The target was a DUF3303 domain-containing protein from Rhodospirillaceae.

Target sequence: MKNFICVHEFKSESLQEKYFEAIRYFEDRSVSSIKDGKAHFLMNFNNGTESMKMFCWWEAVDADAIIEKLGEMNVFFETECIEMNNVFDTRTDQS

Starting nanobody, numbered sequentially along the chain: QVQLQESGGGLVQAGDSLRLSCAASGRTSSILIVGWFRQAPGKEREFVAGILVSFGLTHYADFVKGRFTISRDNVKNTVYLQMNSLKPEDTAVYYCAALTPFASSLSLENYDYWGQGTQVTVSS

The predicted pose of the binder on its target:
């Protein structure tokens, strides 16, 4: 499994609004247990409707596995995934 | 279009478990959200649980209180509702429903496609 940073760019303001309308119901999230060894979603960073871009952290075998896992989310935005081999996290260096 | 078929209902005792299945066929790649609803006799249909199929993110009605779990098998195009610690007040017809990203509304109450329902009866 490799680390990826993915940039999602909404295709339009109307699709952005529909996306956030749909996702707001899942704010108290529990992830359903599905065995999928190819792509694992870890984090999303967004500014709601104030930005046409979102950033995600994935672990995956390759970028195509991420695009496949996104499924119908690909209706809302275009996605570019960039493999990131090195991580520096100051939180893990303390205590 | 999308066709949905529920299965797994039946008659059980209070405290028992059941697992409902919702099998999807047709244009299943268009499904964004699958939800479970229930309707008891003389009552309005109410939301039980939903799953955002791509990420597996879930949402539950408050009355579930951790007793029910929604999950998905991507290979089989099947969504499950595991119901534990069943109570007589859980007696209802259970429906699965599917919402597409192109629906007129993306509310949890207005899904595009509905199954025919499966009866769950919990005796005391």
């Amino acid at each position: 499994m490799k680390n990826f940073i993915c940039v999602h760019e909404f295709k339009s303001e109307s699709l952005q609004e529909k996306y956030f309308e749909a996702i707001r119901y899942f704010e108290d999230r529990s992830v359903s247990s599905i065995k999928d060894g190819k792509a694992h979603f870890l984090m999303n960073f967004n500014n709601g409707t104030e930005s046409m871009k979102m950033f995600c952290w994935w672990e995956a075998v390759d970028a195509d596995a991420i695009i496949e896992k996104l499924g119908e989310m690909n209706v809302f935005f275009e996605t570019e995934c960039i493999e990131m081999n090195n991580v520096f996290d100051t939180r893990t260096d303390q205590s | 279009q999308v066709q949905l078929q529920e299965s797994g209902g039946g008659l059980v005792q209070a405290g028992d478990s059941l697992r409902l299945s919702c099998a999807a066929s047709g244009r299943t790649s268009s499904i964004l959200i699958v939800g479970w609803f229930r309707q008891a006799p003389g009552k309005e249909r109410e939301f039980v649980a939903g799953i955002l199929v791509s990420f597996g993110l879930t949402h539950y009605a408050d009355f579930v209180k951790g007793r029910f779990t929604i999950s998905r098998d991507n290979v089989k195009n099947t969504v499950y509702l595991q119901m534990n610690s069943l109570k007589p007040e859980d007696t209802a017809v259970y429906y699965c429903a599917a919402l597409t990203p192109f629906a007129s509304s993306l509310s949890l109450e207005n899904y595009d496609y509905w199954g025919q329902g499966t009866q769950v009866t919990v005796s005391s």

Nothing was assayed, and all structures and effects on binding are model predictions.

## Variant 1: S54G/L108T

Tighter binding to the target was computed for S54G/L108T. In the binder's CDR2, serine had hydrogen-bonded to the backbone of target L70, whereas glycine only grazed that region. In CDR3, threonine lay against target Y25, as leucine had. Binder F55 also gained contact with target C56. Neither change could be credited alone, and the pair replaced the starting design as the incumbent.

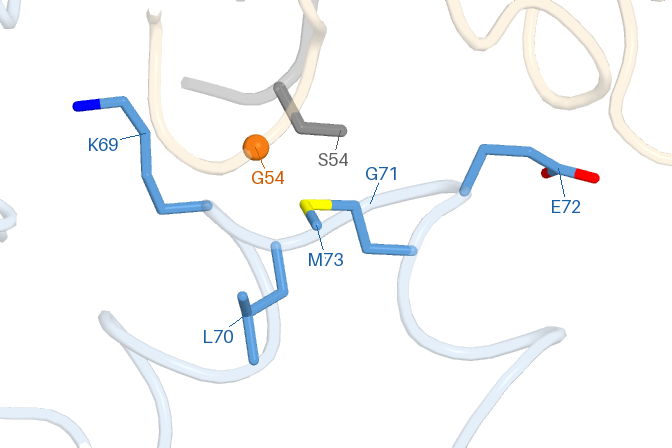
S54G beside target K69 to M73, with the old side chain in gray, the new residue in orange and the target in blue. In every panel, a dashed line is a polar contact in that particular model; the text counts only contacts that most of the models share.

## Variant 2: L57F/D112E

Once L57F/D112E was introduced, the nanobody was predicted to bind more tightly. In CDR2, leucine had touched target I23 and F26; phenylalanine kept both and reached R29, V31 and F41. Binder position 112 made no lasting contact with either side chain. The larger ring plausibly filled this mostly hydrophobic patch better, although its effect was not isolated. Both changes were carried forward.

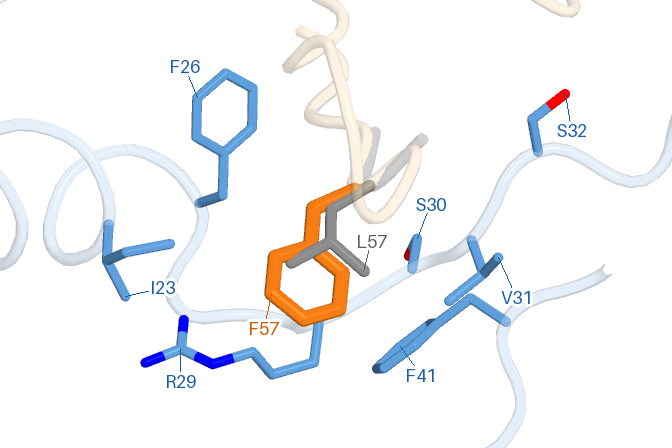
L57F among target I23, F26, R29, V31 and F41.

## Variant 3: P101L/A103V

Predicted binding under P101L/A103V was impaired. In CDR3, leucine retained proline's packing against target V75 and F76, but lost its contact with E72 and its backbone hydrogen bond to K18. Valine preserved alanine's backbone bond to target K18. The lost contacts implicated the proline replacement without excluding the other change, and neither was kept.

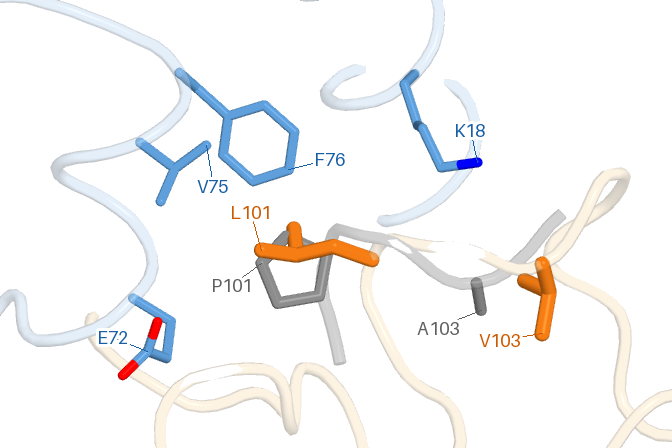
P101L/A103V with target K18, E72, V75 and F76.

## Variant 4: F57L/T108L

Essentially unaltered binding was computed for F57L/T108L. Binder position 57 withdrew from target I23, R29, V31 and F41, keeping only F26, while position 108 added target F26 to its contact with Y25. Binder H59 gained a hydrogen bond to the target Y25 backbone. Gains may have offset losses, and the incumbent stood.

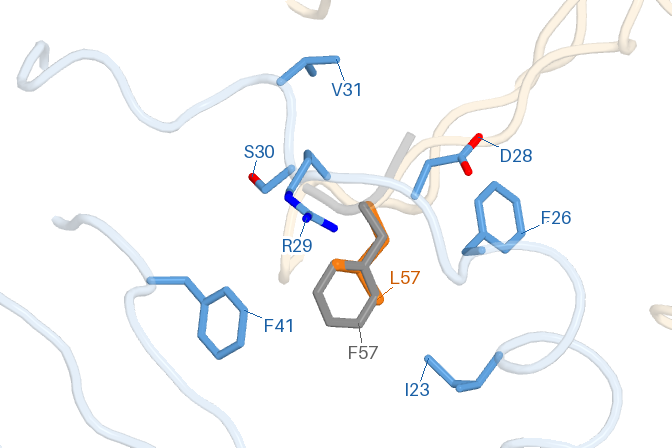
F57L near target I23, F26, R29, V31 and F41.

## Variant 5: L52Y/F55M

With L52Y/F55M in place, the nanobody became a far weaker binder in the model. Tyrosine kept leucine's contacts with target F26 and M73 and added hydrogen bonds to the A22 and I23 backbones. Methionine retained target F41, W58, L70 and M73, but not phenylalanine's reach to Y19 and C56. Either added bulk and polarity at 52 or the missing ring at 55 may have suited this hydrophobic surface poorly. The pair was discarded.

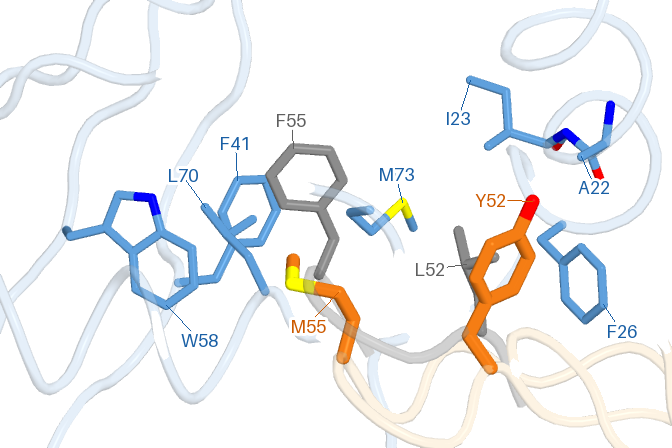
L52Y/F55M among target A22, I23, F26, F41, W58, L70 and M73.

## Variant 6: L32D/F102L

Modelled binding under L32D/F102L was severely impaired. Binder L32, in CDR1, had rested against target E72, M73 and F76, and binder F102 against target V75. The variant could not be placed reliably, so its contacts were unknown. Aspartate would be unfavorable beside a glutamate and hydrophobic side chains, but F102L could also have contributed. Neither was retained.

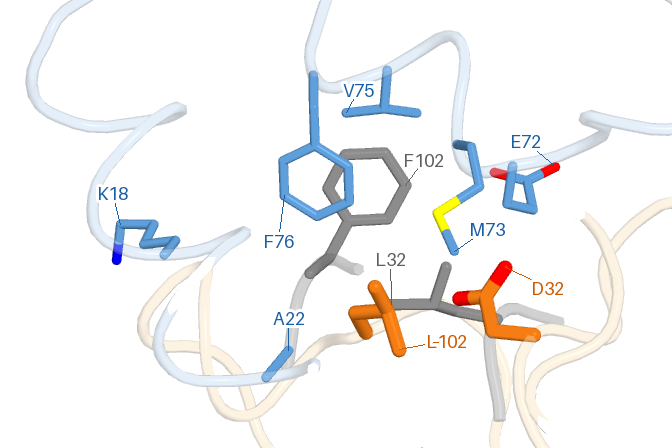
L32D/F102L with target E72, M73, V75 and F76.

## Variant 7: S29T

The calculation for S29T gave much the same binding as for the incumbent. Serine and threonine at this CDR1 position both merely brushed target E72, so the extra methyl group apparently had little to act on. Serine was kept.

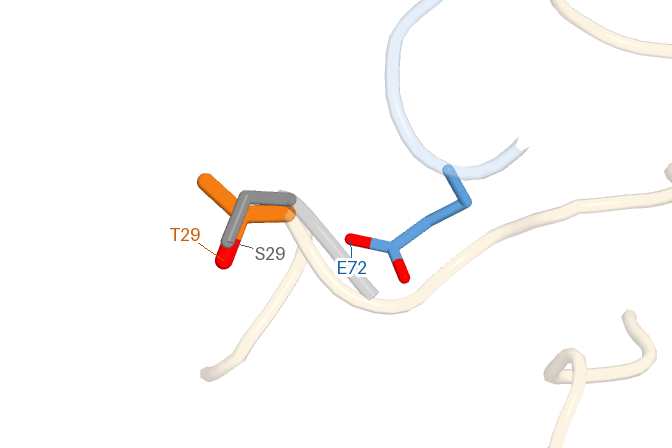
S29T beside target E72.

## Variant 8: S29G/T58P

Introducing S29G/T58P made the nanobody a much weaker predicted binder. Binder position 29 remained marginal to target E72. In CDR2, threonine had bonded backbone to backbone with target S30 and packed against S32, whereas proline only skimmed target F26, D28 and V31. Proline lacks both an amide hydrogen and a hydroxyl, making it the likelier, though unproven, cause. Both changes were dropped.

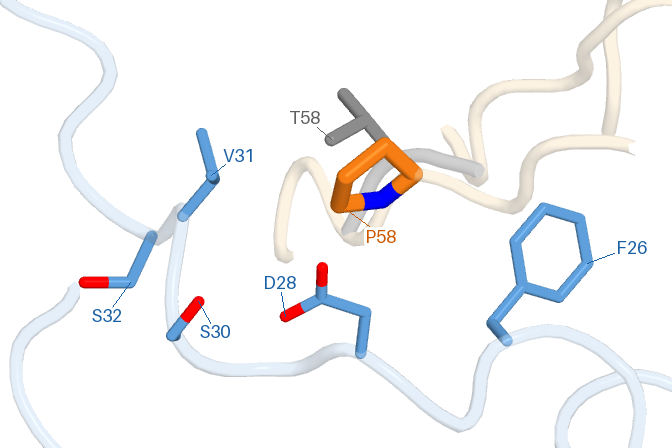
T58P near target F26, D28, S30, V31 and S32.

## Variant 9: L106T

Binding under L106T was predicted to be greatly impaired. The CDR3 leucine had packed against target K18, E21 and A22, with a backbone hydrogen bond to E21; threonine touched Y25 instead. Binder P101 also lost its hold on target K18 and V75. A shorter, polar side chain seemingly could not seat the loop on this helix, and leucine stayed.

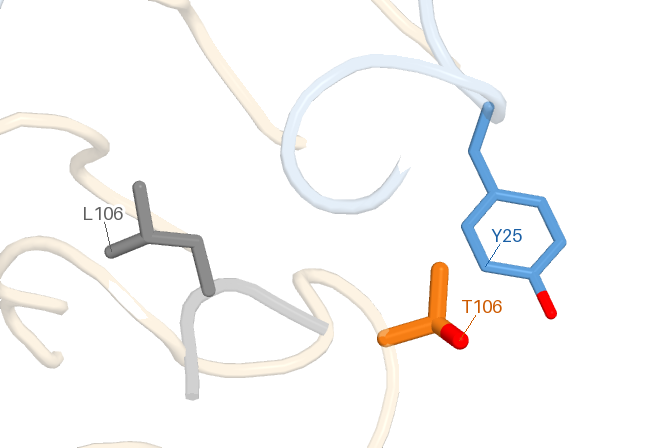
L106T beside target Y25, with the old binder superimposed on the new pose.

## Variant 10: G54S

Stronger binding was computed for G54S. Where glycine had scarcely met the target, serine restored the hydrogen bond to the backbone of target L70. Binder T58 gained backbone bonds to target E27 and D28, and binder H59 one to the target Y25 backbone, although binder F55 and T108 lost some packing. This reversion became the incumbent, suggesting that glycine had not driven the gain in variant 1.

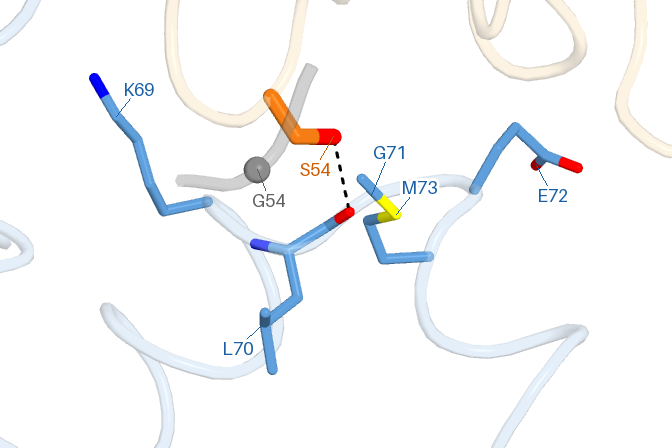
G54S alongside target K69 to M73.

## Variant 11: H59G

Once H59G was made, the nanobody was expected to bind far more weakly. The CDR2 histidine had packed against target Y25 and F26 and hydrogen-bonded to E27 and the Y25 backbone. Glycine hardly reached either aromatic residue. The site appeared to reward a ring that could both pack and form polar bonds, and histidine was retained.

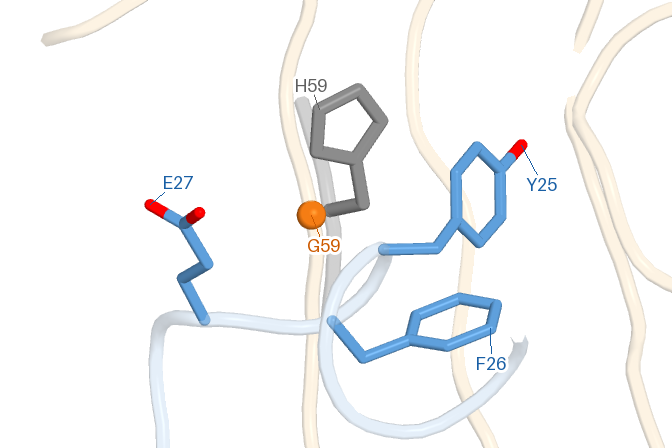
H59G with target Y25, F26 and E27.

## Variant 12: L32M

Computed binding under L32M was sharply reduced. Methionine kept leucine's contacts with target M73 and F76 but lost E72. Elsewhere, binder T58 lost its bond to target E27, and binder S107 its packing and a hydrogen bond with target E21. Leucine's branched shape may therefore have mattered beyond hydrophobicity alone. The incumbent remained.

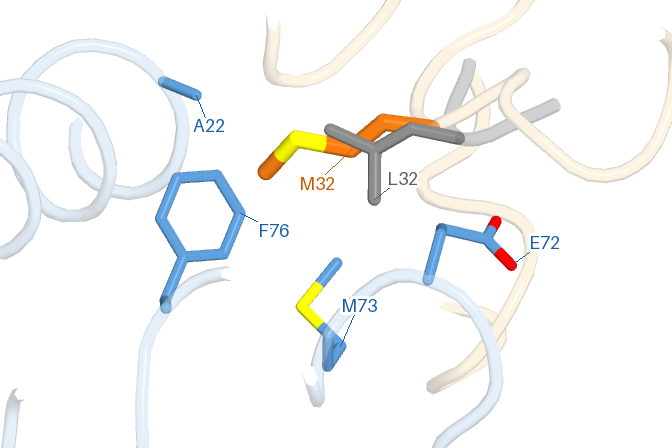
L32M among target A22, E72, M73 and F76.

## Variant 13: F57L

Far weaker binding was computed for F57L alone. Leucine still met target F26 and R29 but lost I23, and binder T58, H59 and L106 each lost a hydrogen bond. The contrast with variant 4 suggested that the cost depended on context, since that design carried G54 and L108. Phenylalanine was kept.

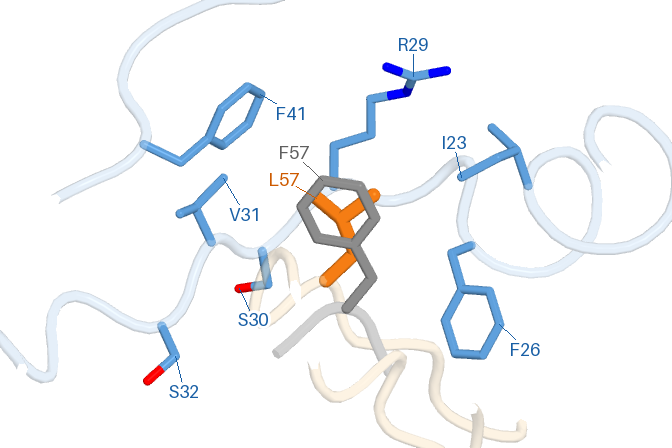
F57L beside target I23, F26 and R29.

## Variant 14: F57W

With F57W introduced, the modelled nanobody bound neither appreciably more tightly nor more weakly. Tryptophan preserved phenylalanine's contacts with target I23, F26 and R29 and added S32 and F41. The patch seemed to accommodate a larger ring without rewarding it, and the change was not adopted.

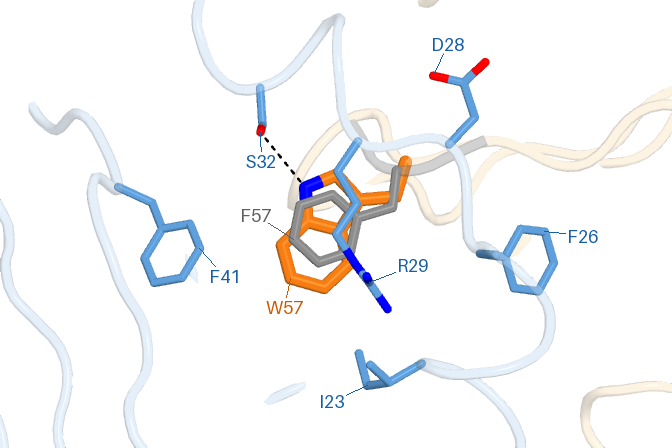
F57W among target I23, F26, R29, S32 and F41.

## Variant 15: P101G

Predicted binding under P101G was heavily impaired. Proline had packed against target E72, V75 and F76 and bonded through its backbone to K18. Glycine held no stable contact, and the binder shifted on the target. Together with variant 3, this suggested that proline supplied loop rigidity as well as packing. It was retained.

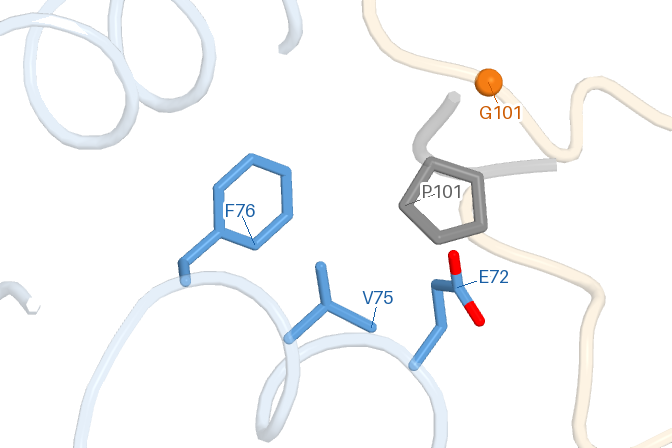
P101G near target E72, V75 and F76.

## Variant 16: A103T/Y111I

Much weaker binding was calculated for A103T/Y111I. Threonine lost alanine's backbone bond to target K18 and only grazed A22, while isoleucine gave up tyrosine's faint contact with target F26. Binder T58 also lost its backbone bonds to target E27 and D28. Either β-branched residue may have reshaped CDR3, and neither was kept.

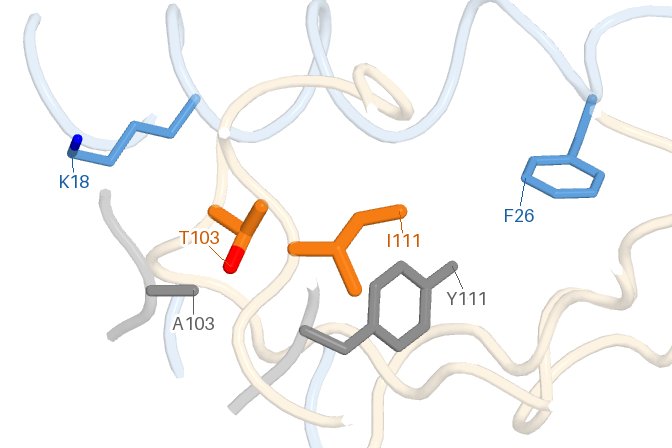
A103T/Y111I with target K18 and F26.

## Final design and target preferences

The best design overall was variant 10: QVQLQESGGGLVQAGDSLRLSCAASGRTSSILIVGWFRQAPGKEREFVAGILVSFGFTHYADFVKGRFTISRDNVKNTVYLQMNSLKPEDTAVYYCAALTPFASSLSTENYEYWGQGTQVTVSS

It differed from the start by L57F/L108T/D112E and was predicted to bind far better, with moderate confidence in the modelled interface.

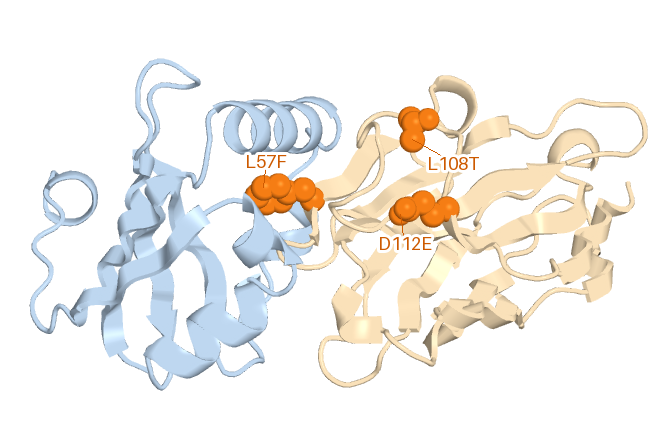
The final complex, with the target in pale blue, the binder in pale orange and side chains differing from the start as orange spheres.

The predictions favored closely fitted hydrophobic side chains on the binder: L32 against target M73 and F76, L52 against F26 and M73, F55 against W58 and L70, and an aromatic residue at 57 against I23 and F26. In CDR3, they favored a rigid P101 on target V75 and F76, and leucine at 106 beside target K18 and A22. Around this core, binder S54, T58 and H59 hydrogen-bonded to the target backbone, and the backbone of the small A103 bonded to target K18.

The binder tolerated threonine at 29 and tryptophan at 57, while the contributions of T108 and E112 were never isolated. The predictions disfavored glycine at 54, 59 or 101, methionine at 32, threonine at 106 and, in the final background, leucine at 57. Less certainly, because the changes were paired, they also argued against a negative charge at 32 and proline at 58.